The binder covers a surface of the target where the side of a helix meets the edge of a beta sheet, a patch of hydrophobic side chains bordered by charged ones. The target is a bacterial DUF493 domain-containing protein, and the binder is a nanobody. Every structure and outcome here is a prediction model's estimate, and none has been measured.

Target: MDEKKLNQLKAVLDETMEWPSPYVFKFIVPVDQKESLIALVGDADVSFRPSKKGNYMSITVKKHLQSSEDVITIYLRVSSIEGIISL

Starting nanobody: QVQLVEYGGGSVQAGGYLRLSCVASGSTSSIFIQGWYRQAPGKERELVASITNSGVLSYADSVKGRFTISRDNAKNTVYLQMNSLKPEDTAVYYCAAVTRGEDYTRYWGQGTQVTVSS

Numbering is sequential along each chain, without an antibody numbering scheme. Each candidate adds mutations to the template, the best design so far, and is compared with it.

Q: Is F32Y in CDR1, with E102P and Y104W in CDR3, an upgrade over the template for binding?

A: No, it's a predicted downgrade. The binder's Phe32 nestles against the target's Leu9, Val12 and Leu13, whereas Tyr32 leans on Tyr23. Trp104 reaches the target's Leu6, Tyr75 and Leu87 but loses Tyr104's backbone hydrogen bond to Gln8, and Pro102 makes only glancing contact. The new contacts apparently fail to repay the lost grip on the helix, so the starting design remains the template.

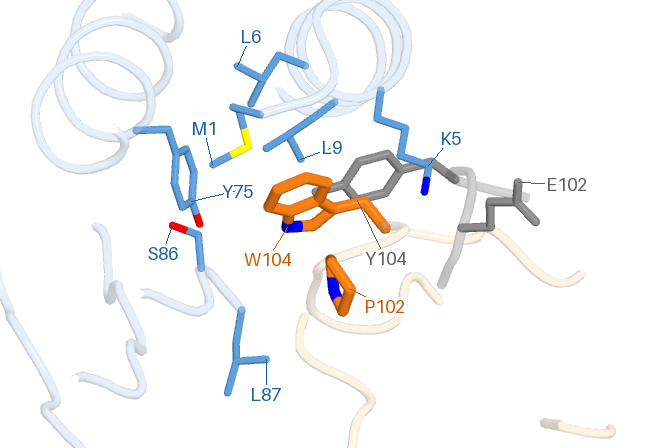
Y104W and E102P are shown near the target's Lys5, Leu9, Tyr75 and Leu87, with old side chains gray, new ones orange and target residues blue. These views use one predicted model apiece and draw its polar contacts as dashes; the description keeps to bonds found in a majority of the models.

Q: Does S54D in CDR2, together with Y104W, push affinity up or down?

A: Sharply down, by prediction. The binder's Asp54 keeps serine's contact with the target's Val24 and adds a salt bridge to Lys26. However, Trp104 gives up tyrosine's packing against the target's Lys5 and its backbone hydrogen bond to Gln8. The larger ring may sit poorly along the helix.

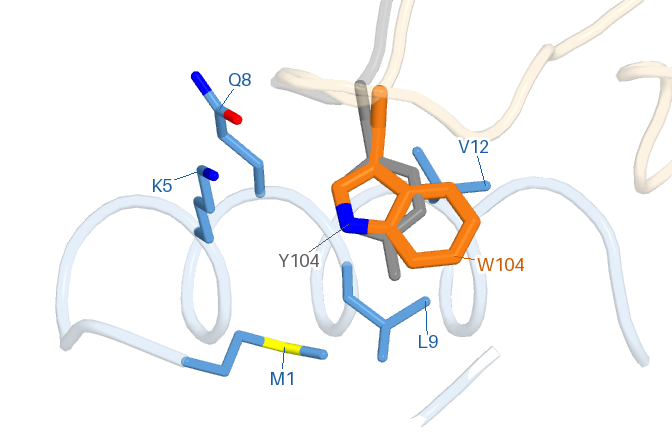
Y104W is shown near the target's Lys5, Gln8, Leu9 and Val12.

Q: How do F32Y, S54D and Y104W together alter recognition of the target?

A: Predicted recognition worsens greatly. Asp54 again pairs with the target's Lys26, but Tyr32 leaves the helix and only grazes Tyr23 and Val24. Trp104 holds just the target's Leu9, and the binder's Gly101 and Asp103 lose their helix contacts too. A salt bridge seems unable to offset so much loosening.

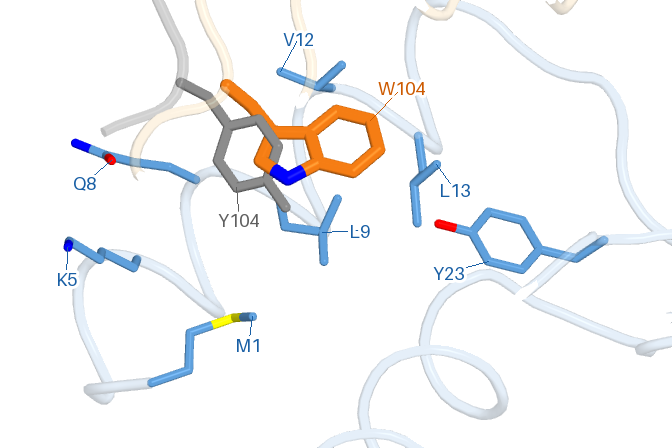
Y104W is shown with the target's Gln8, Leu9, Leu13 and Tyr23.

Q: Is the pair F32Y and S54D an upgrade?

A: Yes, it's a predicted upgrade, and both mutations enter the template. Tyr32 keeps the target's Leu9 and, though it loses Val12 and Leu13, hydrogen bonds to Tyr23, which phenylalanine's side chain cannot do. Asp54 bridges to the target's Lys26. The previous candidate differs only by Y104W, so tryptophan is what costs it in this setting.

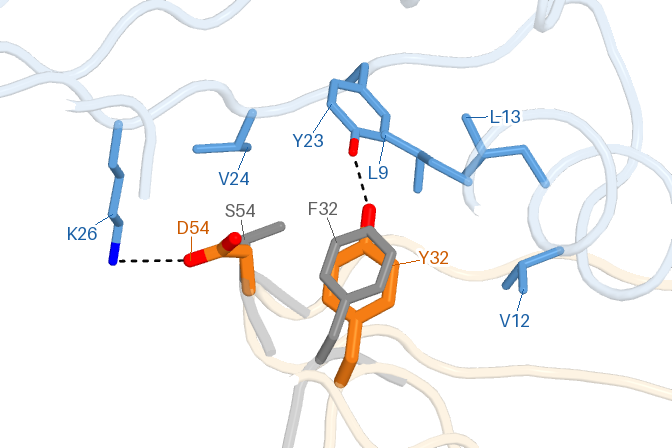
F32Y and S54D are shown with the target's Leu9, Tyr23, Val24 and Lys26.

Q: Which way do S50G in CDR2 and D103V in CDR3 push affinity?

A: The model says far down. The binder's Ser50 hydrogen bonds to the backbone of the target's Thr16, and glycine has no hydroxyl to do so. Val103 still touches the target's Gln8 but cannot keep aspartate's hydrogen bond to it. Either polar loss could be responsible.

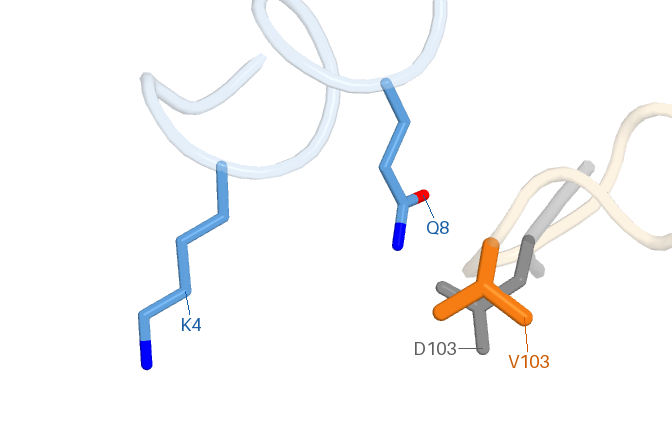
D103V is shown beside the target's Lys4 and Gln8.

Q: What do V56T in CDR2, with D103V and R106K in CDR3, do to recognition?

A: It is predicted to become much worse. Val56 rests against the target's Met17 and Pro22, a nonpolar spot that the more polar threonine only brushes. Val103 again lacks the hydrogen bond to the target's Gln8. Lys106 preserves arginine's salt bridge to the target's Glu15, making it the least likely culprit.

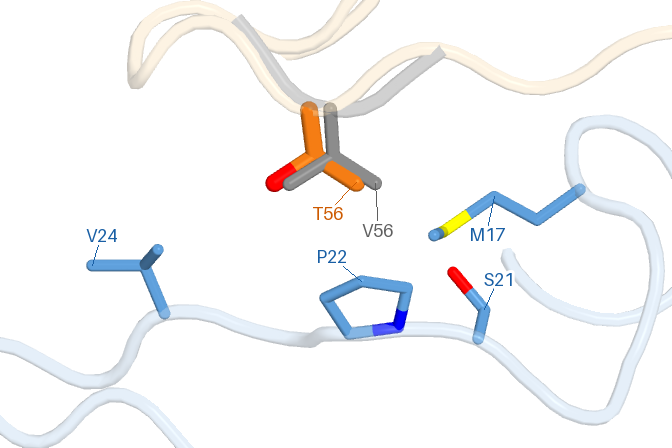
V56T is shown near the target's Met17, Ser21, Pro22 and Val24.

Q: Are Y32E, Y59V in CDR2 and R106S an upgrade?

A: No, they are a large predicted downgrade, and the model cannot place the binder reliably. Glu32 replaces a ring lying against the target's Leu9 with a charge, and Ser106 cannot form a salt bridge with Glu15. The binder's Tyr59 has little target contact to lose, so suspicion falls mainly on the other two mutations.

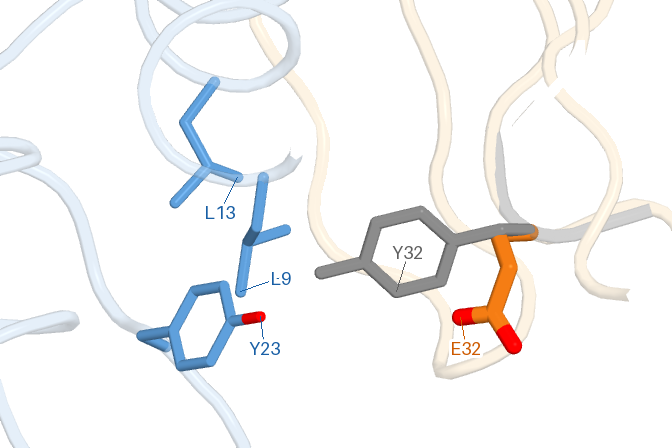
Y32E, laid onto the template's pose, is shown near the target's Leu9, Leu13 and Tyr23.

Q: Do G101D, E102R and Y104R, all in CDR3, move affinity up or down?

A: Steeply down in the prediction, with no trustworthy binding arrangement. In the template, Gly101 makes a backbone hydrogen bond to the target's Lys5, Glu102 hardly engages, and Tyr104 lies along Lys5, Gln8, Leu9 and Val12. Arginine probably suits that largely nonpolar surface badly, and replacing glycine may strain the loop.

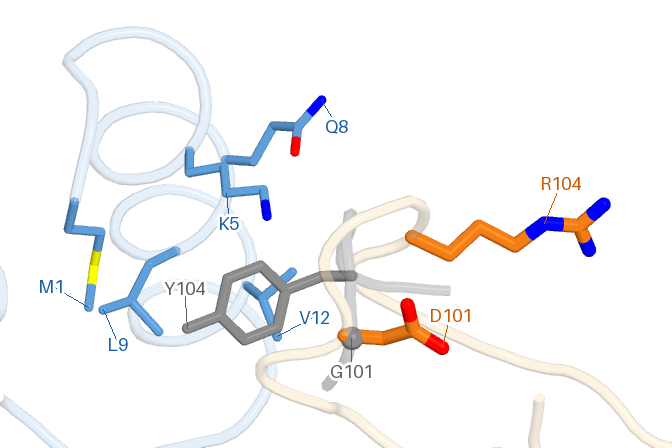
Y104R and G101D are shown with the target's Lys5, Gln8, Leu9 and Val12.

Q: How do the reversions Y32F and D54S, plus R100K in CDR3, alter recognition?

A: Predicted recognition is about unchanged, and the template stays. Phe32 trades the hydrogen bond to the target's Tyr23 for renewed packing against Val12 and Leu13, while Ser54 forfeits the Lys26 salt bridge. Lys100 keeps arginine's hydrogen bond to the backbone of the target's Leu87 but no longer sits near the like charge of Lys5, which may compensate.

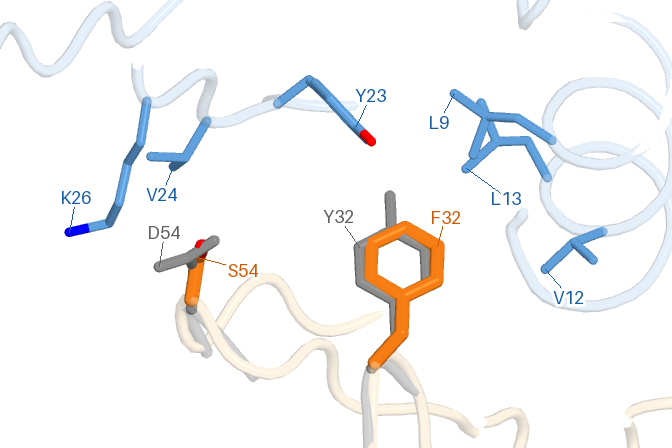
Y32F and D54S are shown with the target's Val12, Leu13, Tyr23 and Lys26.

Q: Are L57P and S58N in CDR2, with E102P, an upgrade?

A: Yes, the model calls it an upgrade, and all three are carried forward. The binder shifts on the target. Asn58 hydrogen bonds to the backbone of the target's Thr16, where serine bonded to that of Glu18. Pro102 settles against the target's Met1, Tyr75 and Ser86, replacing a mostly idle glutamate, and Tyr32 moves from the helix to Tyr23 and Val24 on the sheet. Position 57 has no lasting target contact before or after, though proline may shape its loop. The credit cannot be divided.

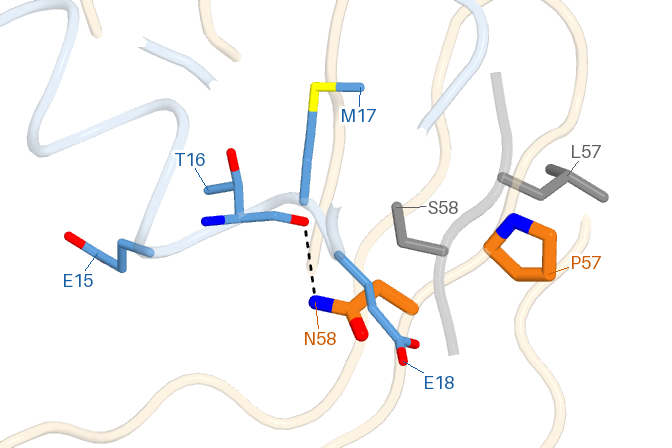
S58N and L57P are shown near the target's Thr16, Met17 and Glu18.

Q: In which direction do Y32V, R100S and Y104F push affinity?

A: Far down, according to the model. Val32 loses tyrosine's hold on the target's Tyr23 and Val24. Ser100 hydrogen bonds to the backbone of the target's Leu87, but loses arginine's bond to the Val24 backbone and its packing against Lys26 and Leu87. Phe104 keeps tyrosine's contacts, so the damage probably comes from the shortened side chains at 32 and 100.

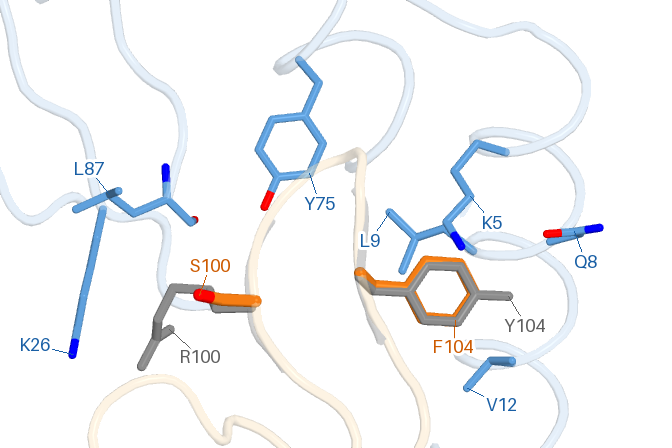
Y104F and R100S are shown with the target's Lys5, Leu9, Lys26 and Leu87.

Q: How does recognition respond to S50T, D54E and N58Y in CDR2?

A: It is predicted to stay about level, so none is adopted. Thr50 preserves the hydrogen bond to the backbone of the target's Thr16, and Glu54 meets Val24 more closely than aspartate does. Tyr58 exchanges asparagine's hydrogen bond for packing across the target's Thr16, Met17 and Glu18. Gains and losses seem to cancel.

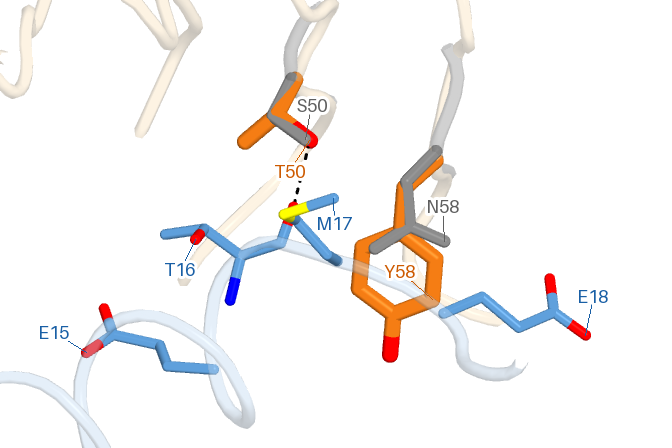
N58Y and S50T are shown along the target's Glu15 to Glu18.

Q: Are I33L in CDR1, D54V and V56L an upgrade?

A: No, they are a large predicted downgrade. Ile33 touches the target's Thr16 and Met17, whereas leucine keeps only Thr16. Val54 merely skims the target's Val24, and Leu56 stays on Pro22. The binder's Tyr32 also loses its hold on the target's Val24, suggesting that even modest changes of shape can unsettle a neighbour.

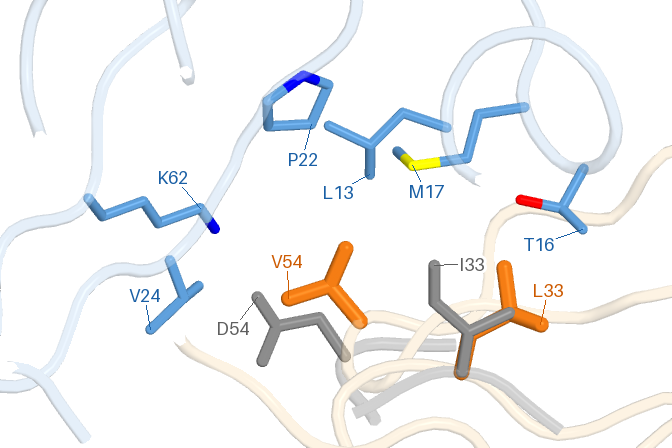
I33L and D54V are shown near the target's Thr16, Met17, Val24 and Lys62.

Q: Do Y59I, Y104W and R106Q push affinity up or down?

A: Predicted affinity goes up, and all three join the template. Trp104 keeps tyrosine's contacts with the target's Lys5, Gln8, Leu9 and Val12 and adds a hydrogen bond to the Lys5 backbone, presumably through its ring NH. The shifted pose may accommodate a ring that fared badly before. Gln106 drops the salt bridge to the target's Glu15, which appears dispensable here, and position 59 stays out of steady contact. No mutation's share is isolated.

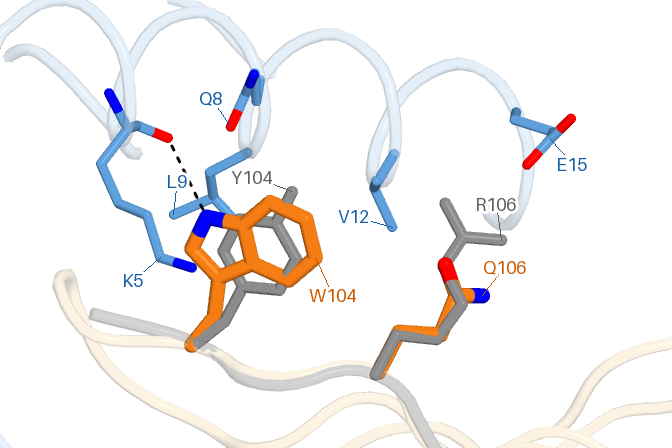
Y104W and R106Q are shown with the target's Lys5, Leu9, Val12 and Glu15.

Q: How do S50T, P102D and W104V alter recognition?

A: Predicted recognition worsens severely, and the binder's placement becomes uncertain. Valine cannot span the helix as Trp104 does, and aspartate brings a charge where Pro102 fits against the target's Met1, Tyr75 and Ser86. Thr50 kept its hydrogen bond in an earlier candidate, so the CDR3 mutations are the likelier cause.

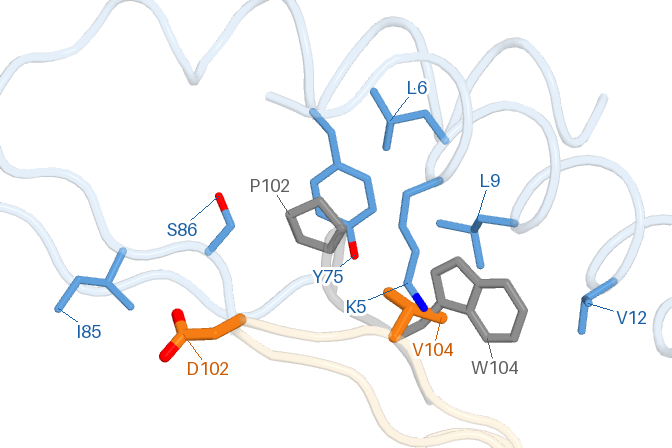
W104V and P102D, laid onto the template's pose, are shown near the target's Lys5, Leu9, Tyr75 and Ser86.

Q: Is V56F with N58R an upgrade?

A: No, it's predicted to be a sideways move, and the template is kept. Phe56 presses on the target's Pro22, which valine only grazes. Arg58 replaces asparagine's bond to the target's Thr16 with hydrogen bonds to the backbone of Asp14, Glu15 and Met17. The contacts do not explain why this richer interface brings no gain.

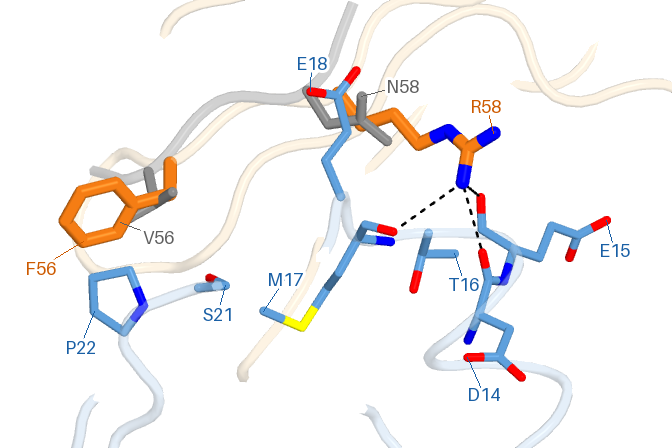
N58R and V56F are shown with the target's Asp14, Glu15, Met17 and Pro22.

Q: Where do R100A, G101D and P102R send affinity?

A: Far down in the model, which finds no dependable docking arrangement. Alanine removes Arg100's reach across the target's Val24, Phe25, Lys26 and Leu87. Gly101, whose backbone hydrogen bonds to the target's Tyr75, and the neighbouring Pro102 both become larger, charged residues. This stretch of CDR3 probably loses both its shape and its anchor.

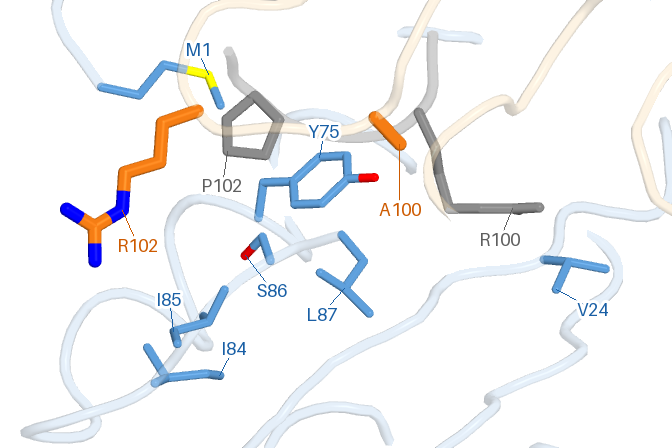
P102R and R100A are shown near the target's Met1, Val24, Tyr75 and Leu87.

Q: How do I33G, V56N and N58V change recognition?

A: Predicted recognition worsens. Gly33 abandons the target's Thr16 and Met17. Val58 touches both but lacks asparagine's hydrogen bond, while Asn56 remains as peripheral as valine. The binder's Tyr32 again loses its bond to the backbone of the target's Val24, hinting that Ile33 helps to position it.

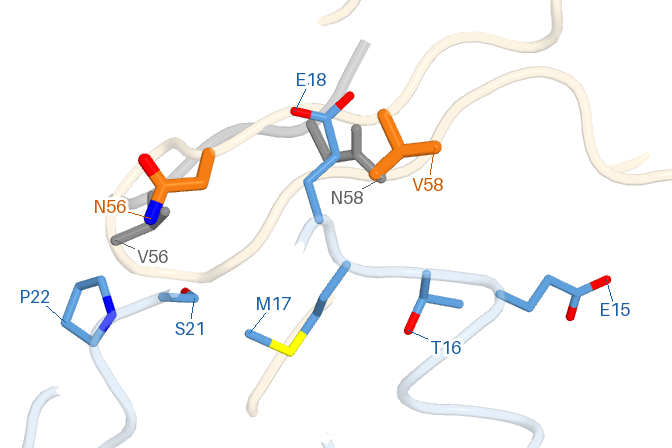
N58V and V56N are shown near the target's Thr16, Met17, Ser21 and Pro22.

The best design overall is the template carrying F32Y, S54D, L57P, S58N, Y59I, E102P, Y104W and R106Q. It is predicted to bind far better than the starting nanobody, with a confidently modelled interface.

Final nanobody: QVQLVEYGGGSVQAGGYLRLSCVASGSTSSIYIQGWYRQAPGKERELVASITNDGVPNIADSVKGRFTISRDNAKNTVYLQMNSLKPEDTAVYYCAAVTRGPDWTQYWGQGTQVTVSS

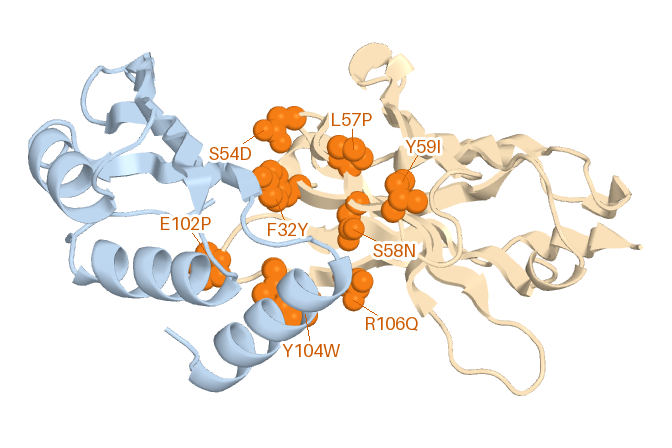
The whole final complex is shown with the target pale blue, the binder pale orange and side chains that differ from the start as orange spheres.

Against this target, the predictions favor a binder that holds helix and sheet together. Binder position 104 wants an aromatic ring along the target's Lys5, Gln8, Leu9 and Val12, with tryptophan suiting only the shifted pose. Position 32 also favors an aromatic, finally a tyrosine on the target's Tyr23 and Val24. A long basic side chain at 100 reaches the sheet edge and the target's Leu87, while Gly101 and Pro102 fit beside its Tyr75. Around the target's Thr16 and Met17, the predictions favor isoleucine at 33, a small hydroxyl side chain at 50, and a residue at 58 that hydrogen bonds to the backbone or packs broadly.

Salt bridges seem more negotiable: the binder's Asp54 ends up paired with the target's Lys62, yet serine and glutamate appear there in candidates that hold level, and the Arg106 bridge is absent from the best design. Since mutations come in groups, blame is inferred, but the predictions argue against small or charged replacements for the rings at 32 and 104, a short side chain at 100, aspartate at 101 and valine at 103.